# A helical minibinder against a bacterial anti-sigma factor antagonist

The target was a bacterial anti-sigma factor antagonist. None of these binders was made or tested, and all structures and binding effects were computed.

Target sequence: MEIISSQFKHCDVVKVVGRLDSSTAPALIDQLNKITDENRYKIVMDFSELTFISSAGLRVLISTLKNCKRYNRGELVLASLAPNILSVFDLAGFTVIFKIYPDVLTAVGAF

Starting binder: SEVERLLERFVRRLFEATLQGKAGPPLEHLGIPSIPPDEDPEKAYEKMYKFAPIVLELFAEAFDLTDEEYEKLKATLKEMMEKEFPIFKEKLRQ

Predicted complex (target, then binder):
Amino acid sequence: MEIISSQFKHCDVVKVVGRLDSSTAPALIDQLNKITDENRYKIVMDFSELTFISSAGLRVLISTLKNCKRYNRGELVLASLAPNILSVFDLAGFTVIFKIYPDVLTAVGAF
Amino acid sequence: SEVERLLERFVRRLFEATLQGKAGPPLEHLGIPSIPPDEDPEKAYEKMYKFAPIVLELFAEAFDLTDEEYEKLKATLKEMMEKEFPIFKEKLRQ
């Protein structure tokens, strides 16, 4: 798994390449905590190269979403989900929890 | 409650996706073997029954459920699944 983080004027974009599972989730939460520990709470997850997401990965996203939304400070949003990844969110009902955008530019523009 | 509504929606969607042969990727992502289109209905139910608590656990995290709230929703989830299974079997026969 590779994580690529970029700071934009109004948000951070975090790209995850490969699998987000129990073995890789700790690296992602560490990176997301670095952003929120610097009081930045507007995060776009770029999932264009995400190939797999487990319940451990979903827990990282949920935990970070809750942190970002506290006190109306921001939000964690998702972008560029492949159809097989989107089906996980859709079936589980998480499309009502997370805002999901077709691409990163649209998600960034919504901030 | 909002969580009960989400859980009910999830249960209906899980059975619908299984009828349509579309439950494979979501189940495999959560570590449950996929459901082939011609799987025995009882075995399909067993897989759906293993999948549903995983989603409940994620909802428990998302909504900060207490242990009491979790146990009540766990019982409700079982009831929802039990109500949907006969309907699912009947639709497979058609």

The starting design lay across a largely hydrophobic surface. On binder helix 1, L6, F10 and L14 covered target L91, A92 and V96, while R13 paired with target D90. Helix 2 brought P26, H29 and L30 against target F52, S55, V88 and their neighbours. Helix 3 set L58, F59, A62 and F63 into the patch formed by target L58, I62, F94 and I97, and binder D64 made a salt bridge with target K66.

Each round mutated the reference, meaning the best binder so far, and was compared with it.

## Helix 3 and the hydrophobic patch

Round 1 combined F10→A, I54→L, L58→F and A62→L. The predicted binding outlook was strongly negative. The model could not place the binder with confidence, so there were no new contacts to interpret. Removing the ring beside target L91 and A92 while adding bulk near target I62 may have spoiled the fit.

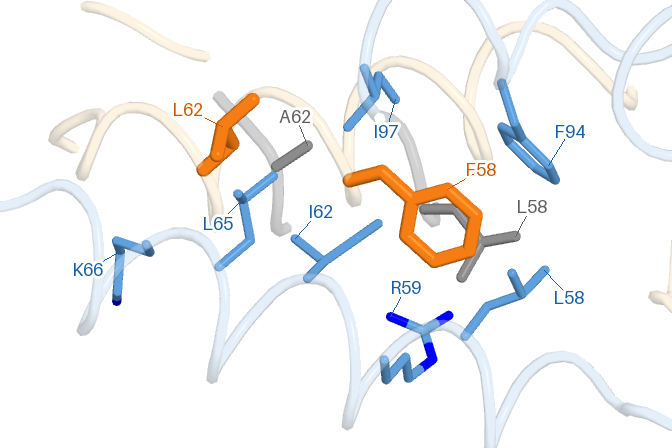
L58→F and A62→L near target L58, I62 and F94, with old side chains gray, new ones orange and target residues blue. The close-ups each come from a single predicted structure, whose polar contacts are dashed; some don't hold up in repeat predictions, and the text doesn't count them.

Once R13→L and A62→H were in the sequence, in round 2, predicted affinity was much lower. Leucine could replace neither the arginine's salt bridge nor its backbone hydrogen bond to target D90. H62 leaned on target I97 instead of I62, and binder F63 lost its own contact with I97, which suggested crowding.

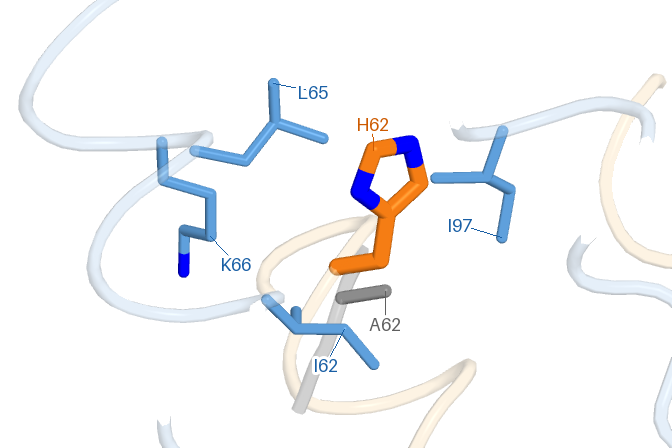
A62→H among target I62, L65, K66 and I97.

Round 3 introduced F59→Y and F63→Y, a pair expected to strengthen the complex greatly. Y59 gave up target I97 but stayed on F94, and now packed against A92 and hydrogen-bonded to its backbone. Y63 still covered target I97. Tyrosine plausibly suited this patch by keeping the ring while adding a hydroxyl for a nearby backbone partner. This became the reference.

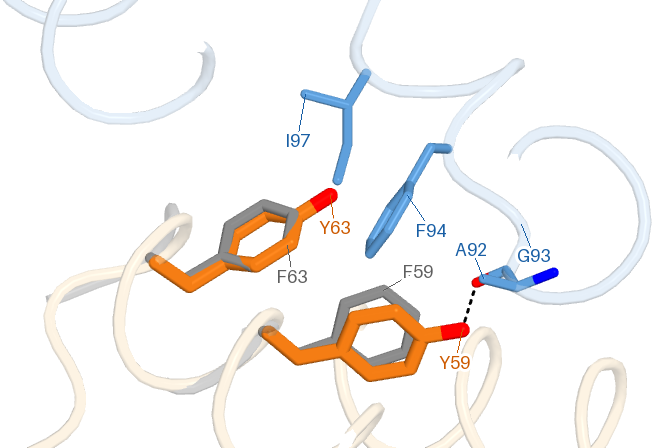
F59→Y and F63→Y beside target A92, G93, F94 and I97.

## Helix 2 and the rim

Round 4 tried E28→R and K43→V, and the modelled outlook was negative. Position 28 only grazed target F52 with either side chain, and position 43 had no lasting contact. Binder H29 traded packing on target I53 for a backbone hydrogen bond, while R13 lost its bond to the target D90 backbone and L14 left target L91. Any cost seemed indirect.

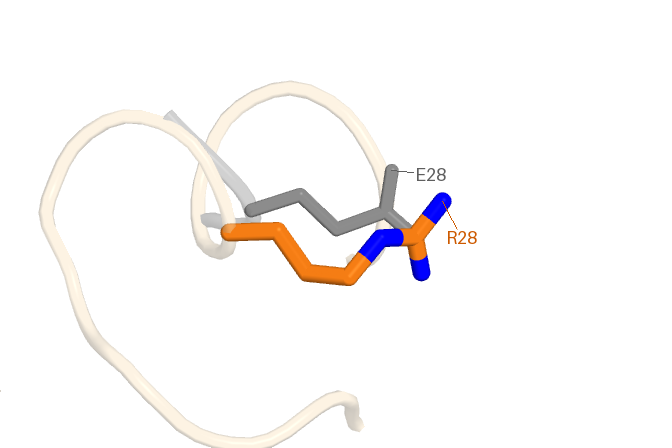
E28→R, with no target residue near enough to be drawn.

With F10→L, R12→K, P25→E and E28→R in place for round 5, computed affinity was higher. P25 had only brushed the target, whereas E25 packed against target N84 and hydrogen-bonded to it, a natural pairing of carboxylate and amide. R28 now lay on target F52, L10 kept target A92, and position 12 stayed off the interface.

Binder R13 lost its salt bridge but added packing and a backbone hydrogen bond at target L91, and H29 bonded to the target I53 backbone. No single mutation could take the credit, and all four entered the reference.

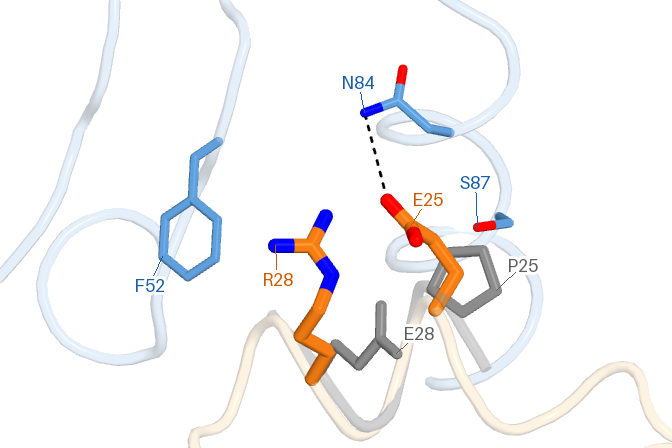
P25→E and E28→R near target F52, N84 and S87.

## Around target L91, A92 and F94

In round 6, L10→I and L58→R were expected to weaken the complex severely. I10 no longer held target A92. R58 still touched target L58, I62 and F94, but brought a charge into nonpolar surroundings, close to the like charge of target R59. The binder shifted, and the hydrogen bonds from its R13 to the target backbone and its E25 to target N84 disappeared.

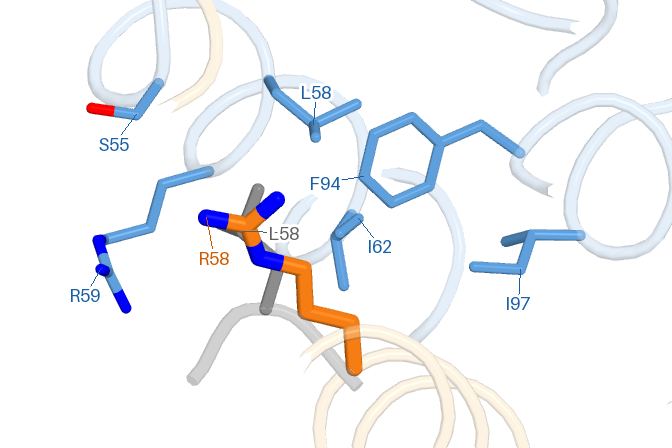
L58→R among target S55, L58, R59, I62 and F94.

Round 7 brought L10→F, L14→N, I54→L and V55→A, with a sharply negative predicted outlook. F10 added packing on target L91, N14 bonded to that residue's backbone, and L54 reached target S55. However, A55 lost the valine's contacts with target A92 and F94, probably leaving a gap, and binder R13 and E25 again lost hydrogen bonds.

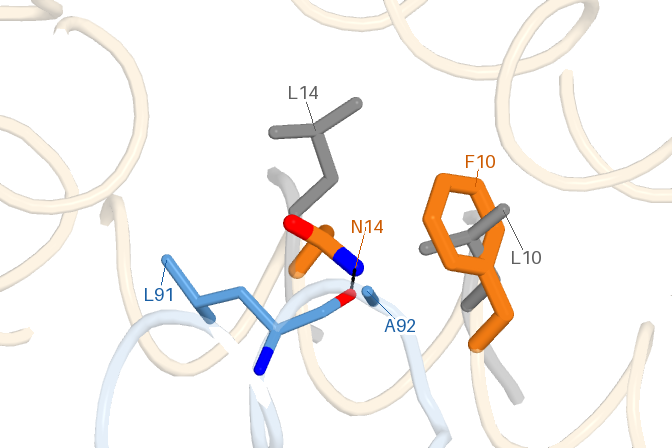
L10→F and L14→N beside target L91 and A92.

Once round 8 had put in R13→Q, L30→Y, L58→I and Y63→W, predicted affinity was lower. The shorter Q13 lost the backbone bonds to target D90 and L91, and the branched I58 touched target S55 but left R59 and I62. Y30 moved from target S55 to V88, and W63 spread onto target V96. The larger rings apparently did not offset the losses.

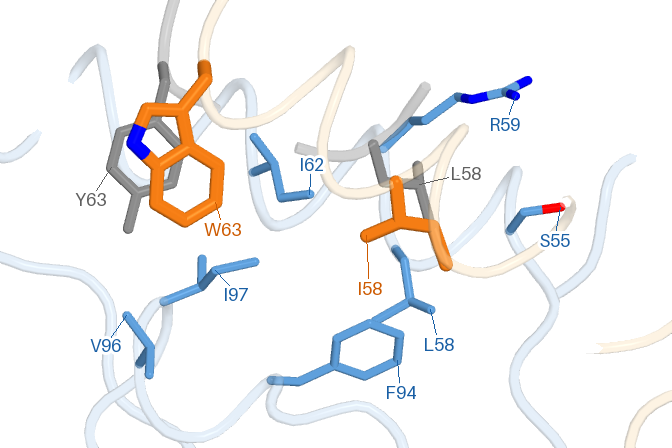
L58→I and Y63→W near target L58, I62, F94, V96 and I97.

Round 9's L6→E, A17→K, F51→Y and D64→N were expected to weaken the complex considerably. K17 gained a salt bridge with target D90, and Y51 bonded to the backbone of target L91 and A92. Against that, E6 put a charge on hydrophobic target V96, and N64 reduced the salt bridge with target K66 to a hydrogen bond. New polar contacts were no guarantee of improvement.

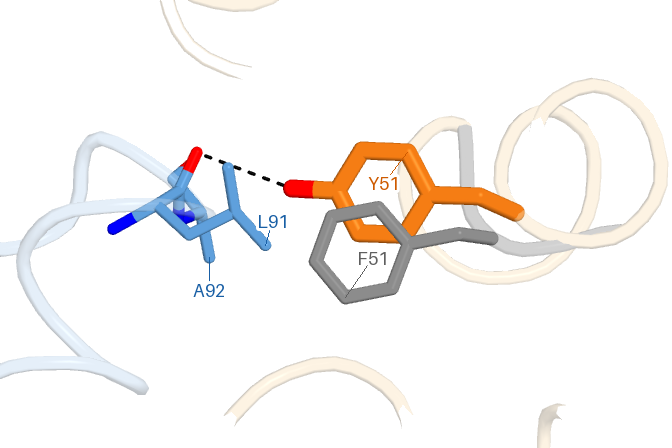
F51→Y beside target L91 and A92.

For R13→Y and P26→L, in round 10, the modelled outlook was very poor. Y13 packed on target L91 without the arginine's backbone hydrogen bonds. The compact proline had touched target S87, V88 and L91, while leucine kept only V88. Both side chains were larger or more hydrophobic, yet engaged less of the target.

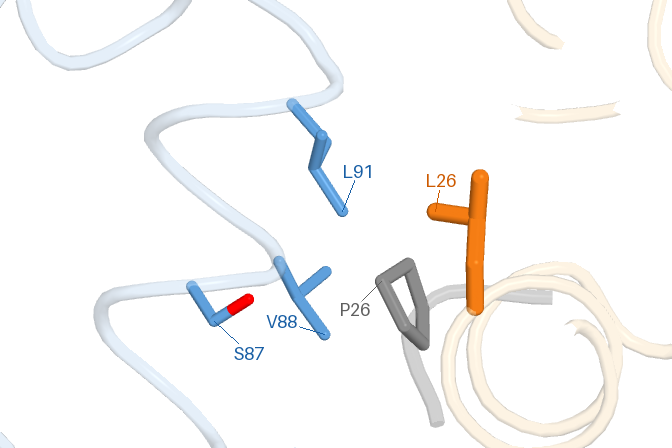
P26→L against target S87, V88 and L91.

With E2→L and L10→Y in the sequence, round 11 had much lower predicted affinity. Position 2 went from grazing target V96 to no lasting contact, and Y10 sat on target L91 instead of A92. The ring may have disturbed the seating, since binder R13 lost its bond to target L91 and E25 let go of target N84.

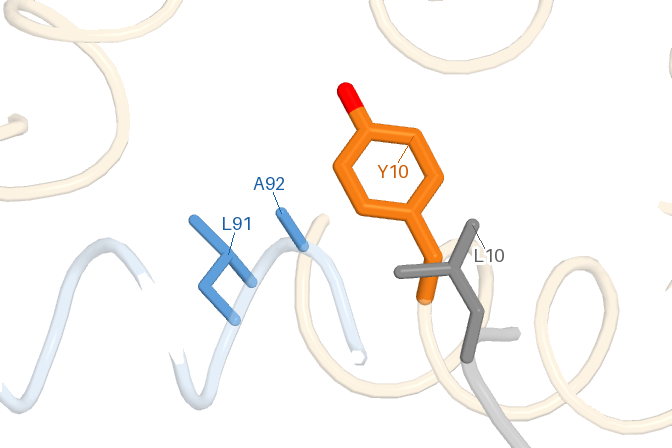
L10→Y beside target L91 and A92.

Round 12 made V55→L and D64→Q, which were expected to weaken the complex markedly. L55 kept target A92 but lost F94, suggesting that valine's shape mattered more than added bulk. Neutral Q64 merely rested against target K66, where aspartate had formed a salt bridge.

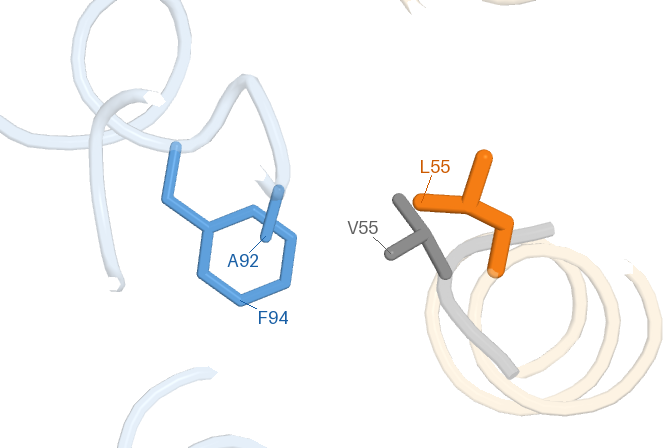
V55→L near target A92 and F94.

## The periphery and the polar contacts

Round 13 tested I54→V and, on binder helix 4, K91→R. The predicted outlook was neutral. Position 54 skimmed target S55 either way, and binder position 91 stayed clear of the target, so these conservative changes had little to disturb. Neither was kept.

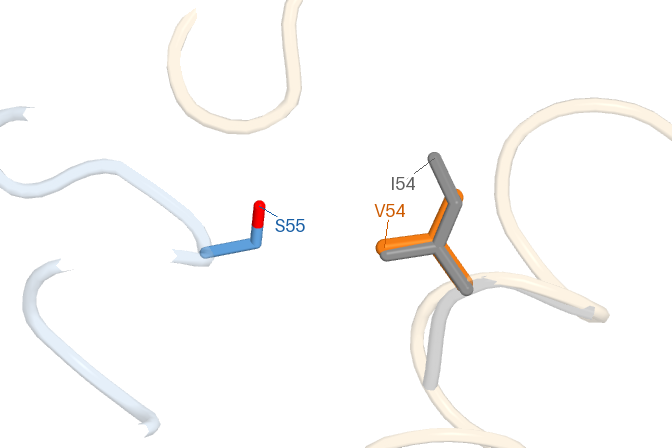
I54→V beside target S55.

Once L10→F, R13→K, L73→M and M80→L were present, in round 14, computed affinity fell steeply. K13 formed a salt bridge with target D90 but lost the backbone bonds, which arginine's broad guanidinium group can make several of at once. F10 moved from target A92 to L91. Positions 73 and 80 lay off the interface, though effects on the fold remained possible.

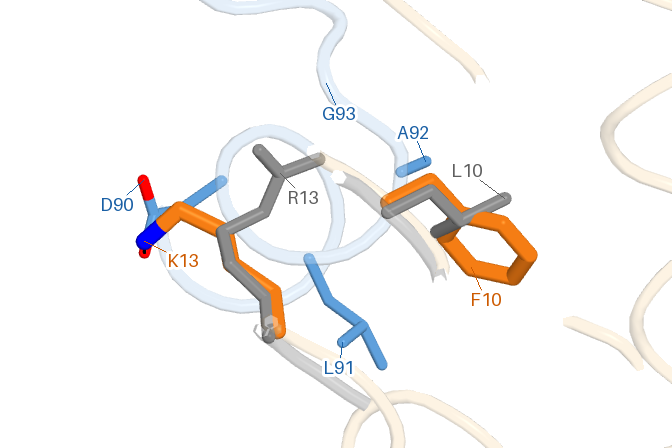
R13→K and L10→F near target D90, L91, A92 and G93.

In round 15, L6→E, V55→L, Y59→R and E61→D were expected to leave the complex much weaker. R59 on the binder preserved the tyrosine's contacts with target A92 and F94, and D61 kept the salt bridge to target R59, though not the packing. E6 largely withdrew from target V96 and L55 again lost target F94, so poorer hydrophobic contact was one plausible cause.

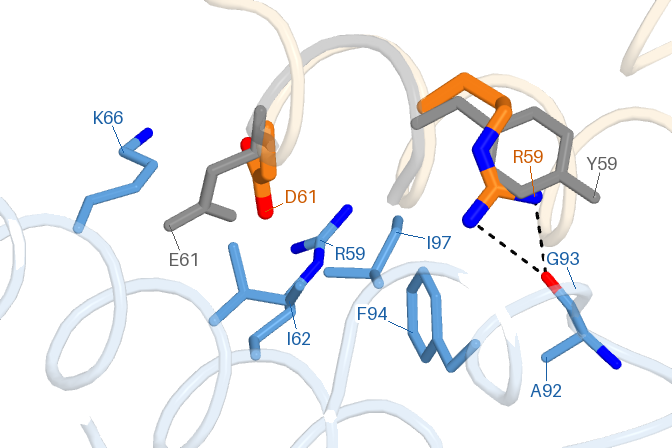
Y59→R and E61→D near target R59, K66, A92 and F94.

Round 16 paired K43→V with A75→K, and the modelled outlook was essentially unchanged. Neither position held the target before or after, and the reference stayed. This hinted that E28→R had been the costlier change in round 4, although it was also part of round 5's gain, so its effect may have depended on context.

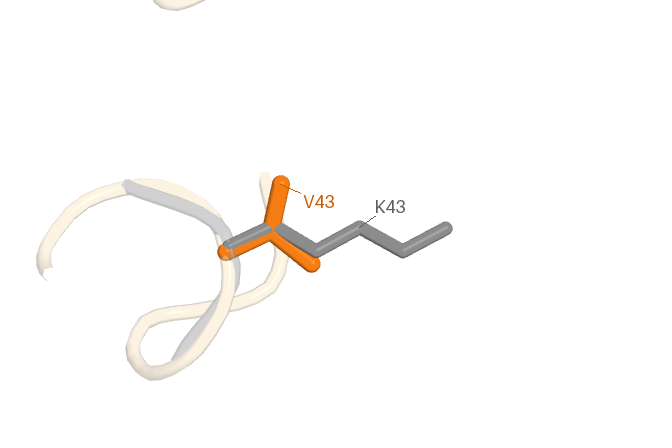
K43→V, with no target residue close enough to appear.

## Positions 10 and 58

With L10→W, L14→S, L58→F and A62→W in round 17, predicted affinity was far lower. W10 bonded to the target L91 backbone, which binder R13 released, while S14 remained marginal. F58 added target S55, and W62 left target I62 for L65, K66, K69 and I97. The rings reached more of the surface but may have unsettled the fit.

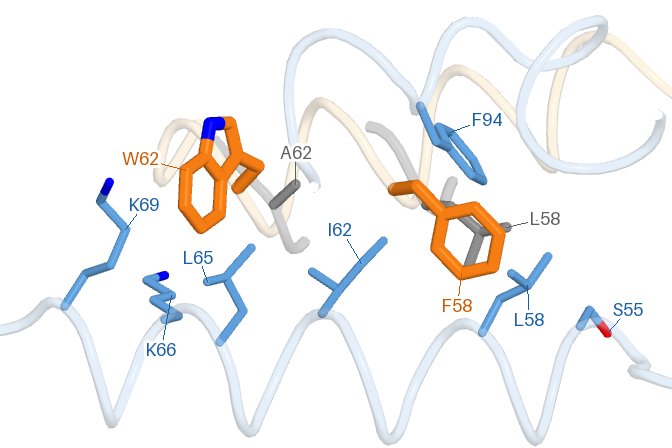
L58→F and A62→W near target L58, I62, L65, K66 and K69.

Round 18's L10→V, A17→E, P26→E and L58→F were expected to weaken the complex substantially. V10 kept target A92, and position 17 still only grazed target L91. F58 extended to target I97 and F98 but left R59. E26 lost target S87 and L91 and moved onto N84, possibly displacing binder E25, which lost its hold there.

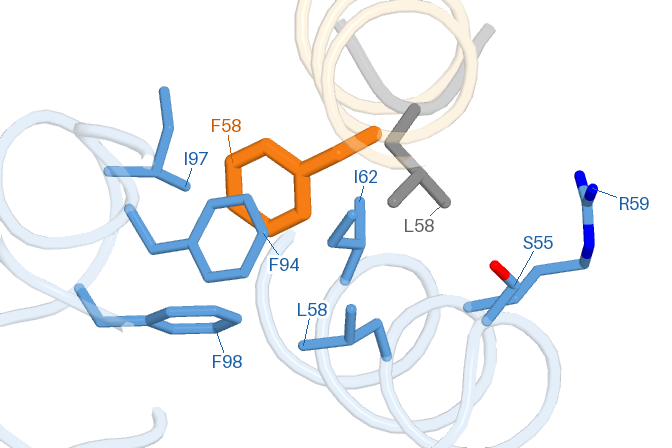
L58→F among target L58, I62, F94, I97 and F98.

## What this target wants

The best design was the round 5 reference, carrying F10→L, R12→K, P25→E, E28→R, F59→Y and F63→Y. It was predicted to bind far better than the start, with a confidently modelled interface.

Final binder: SEVERLLERLVKRLFEATLQGKAGEPLRHLGIPSIPPDEDPEKAYEKMYKFAPIVLELYAEAYDLTDEEYEKLKATLKEMMEKEFPIFKEKLRQ

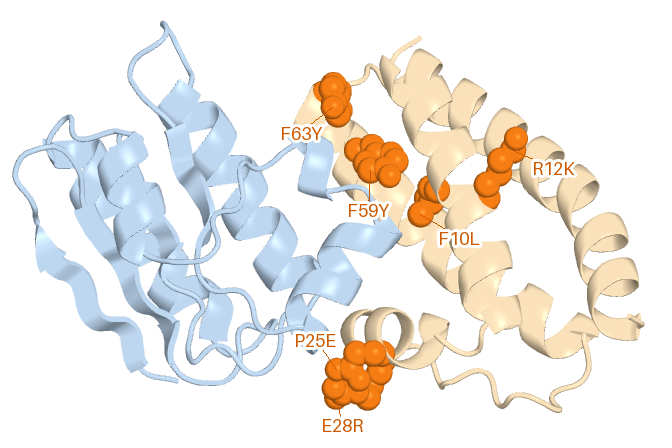
The final complex, with the target pale blue, the binder pale orange and side chains that differ from the start as orange spheres.

The predictions favored a closely fitted hydrophobic centre: binder L58 on target L58, I62 and F94, V55 and L10 on target A92, P26 and F51 on target L91, L6 on target V96, and a small A62 against target I62. Tyrosines at 59 and 63 were favored together, covering target F94 and I97, with Y59 bonded to the target A92 backbone.

Around that centre, they favored binder R13 on the backbone of target D90 and L91, E25 at target N84, H29 at target F52 and I53, and acidic residues at 61 and 64 facing target R59 and K66.

Since mutations always came in groups, the cautions are patterns rather than individual verdicts. The predictions argued against replacing binder R13 or P26, resizing V55, enlarging 58 or 62, putting charge at 6 or 58, and neutralizing D64. Added contacts repeatedly failed to pay when existing ones were lost in exchange.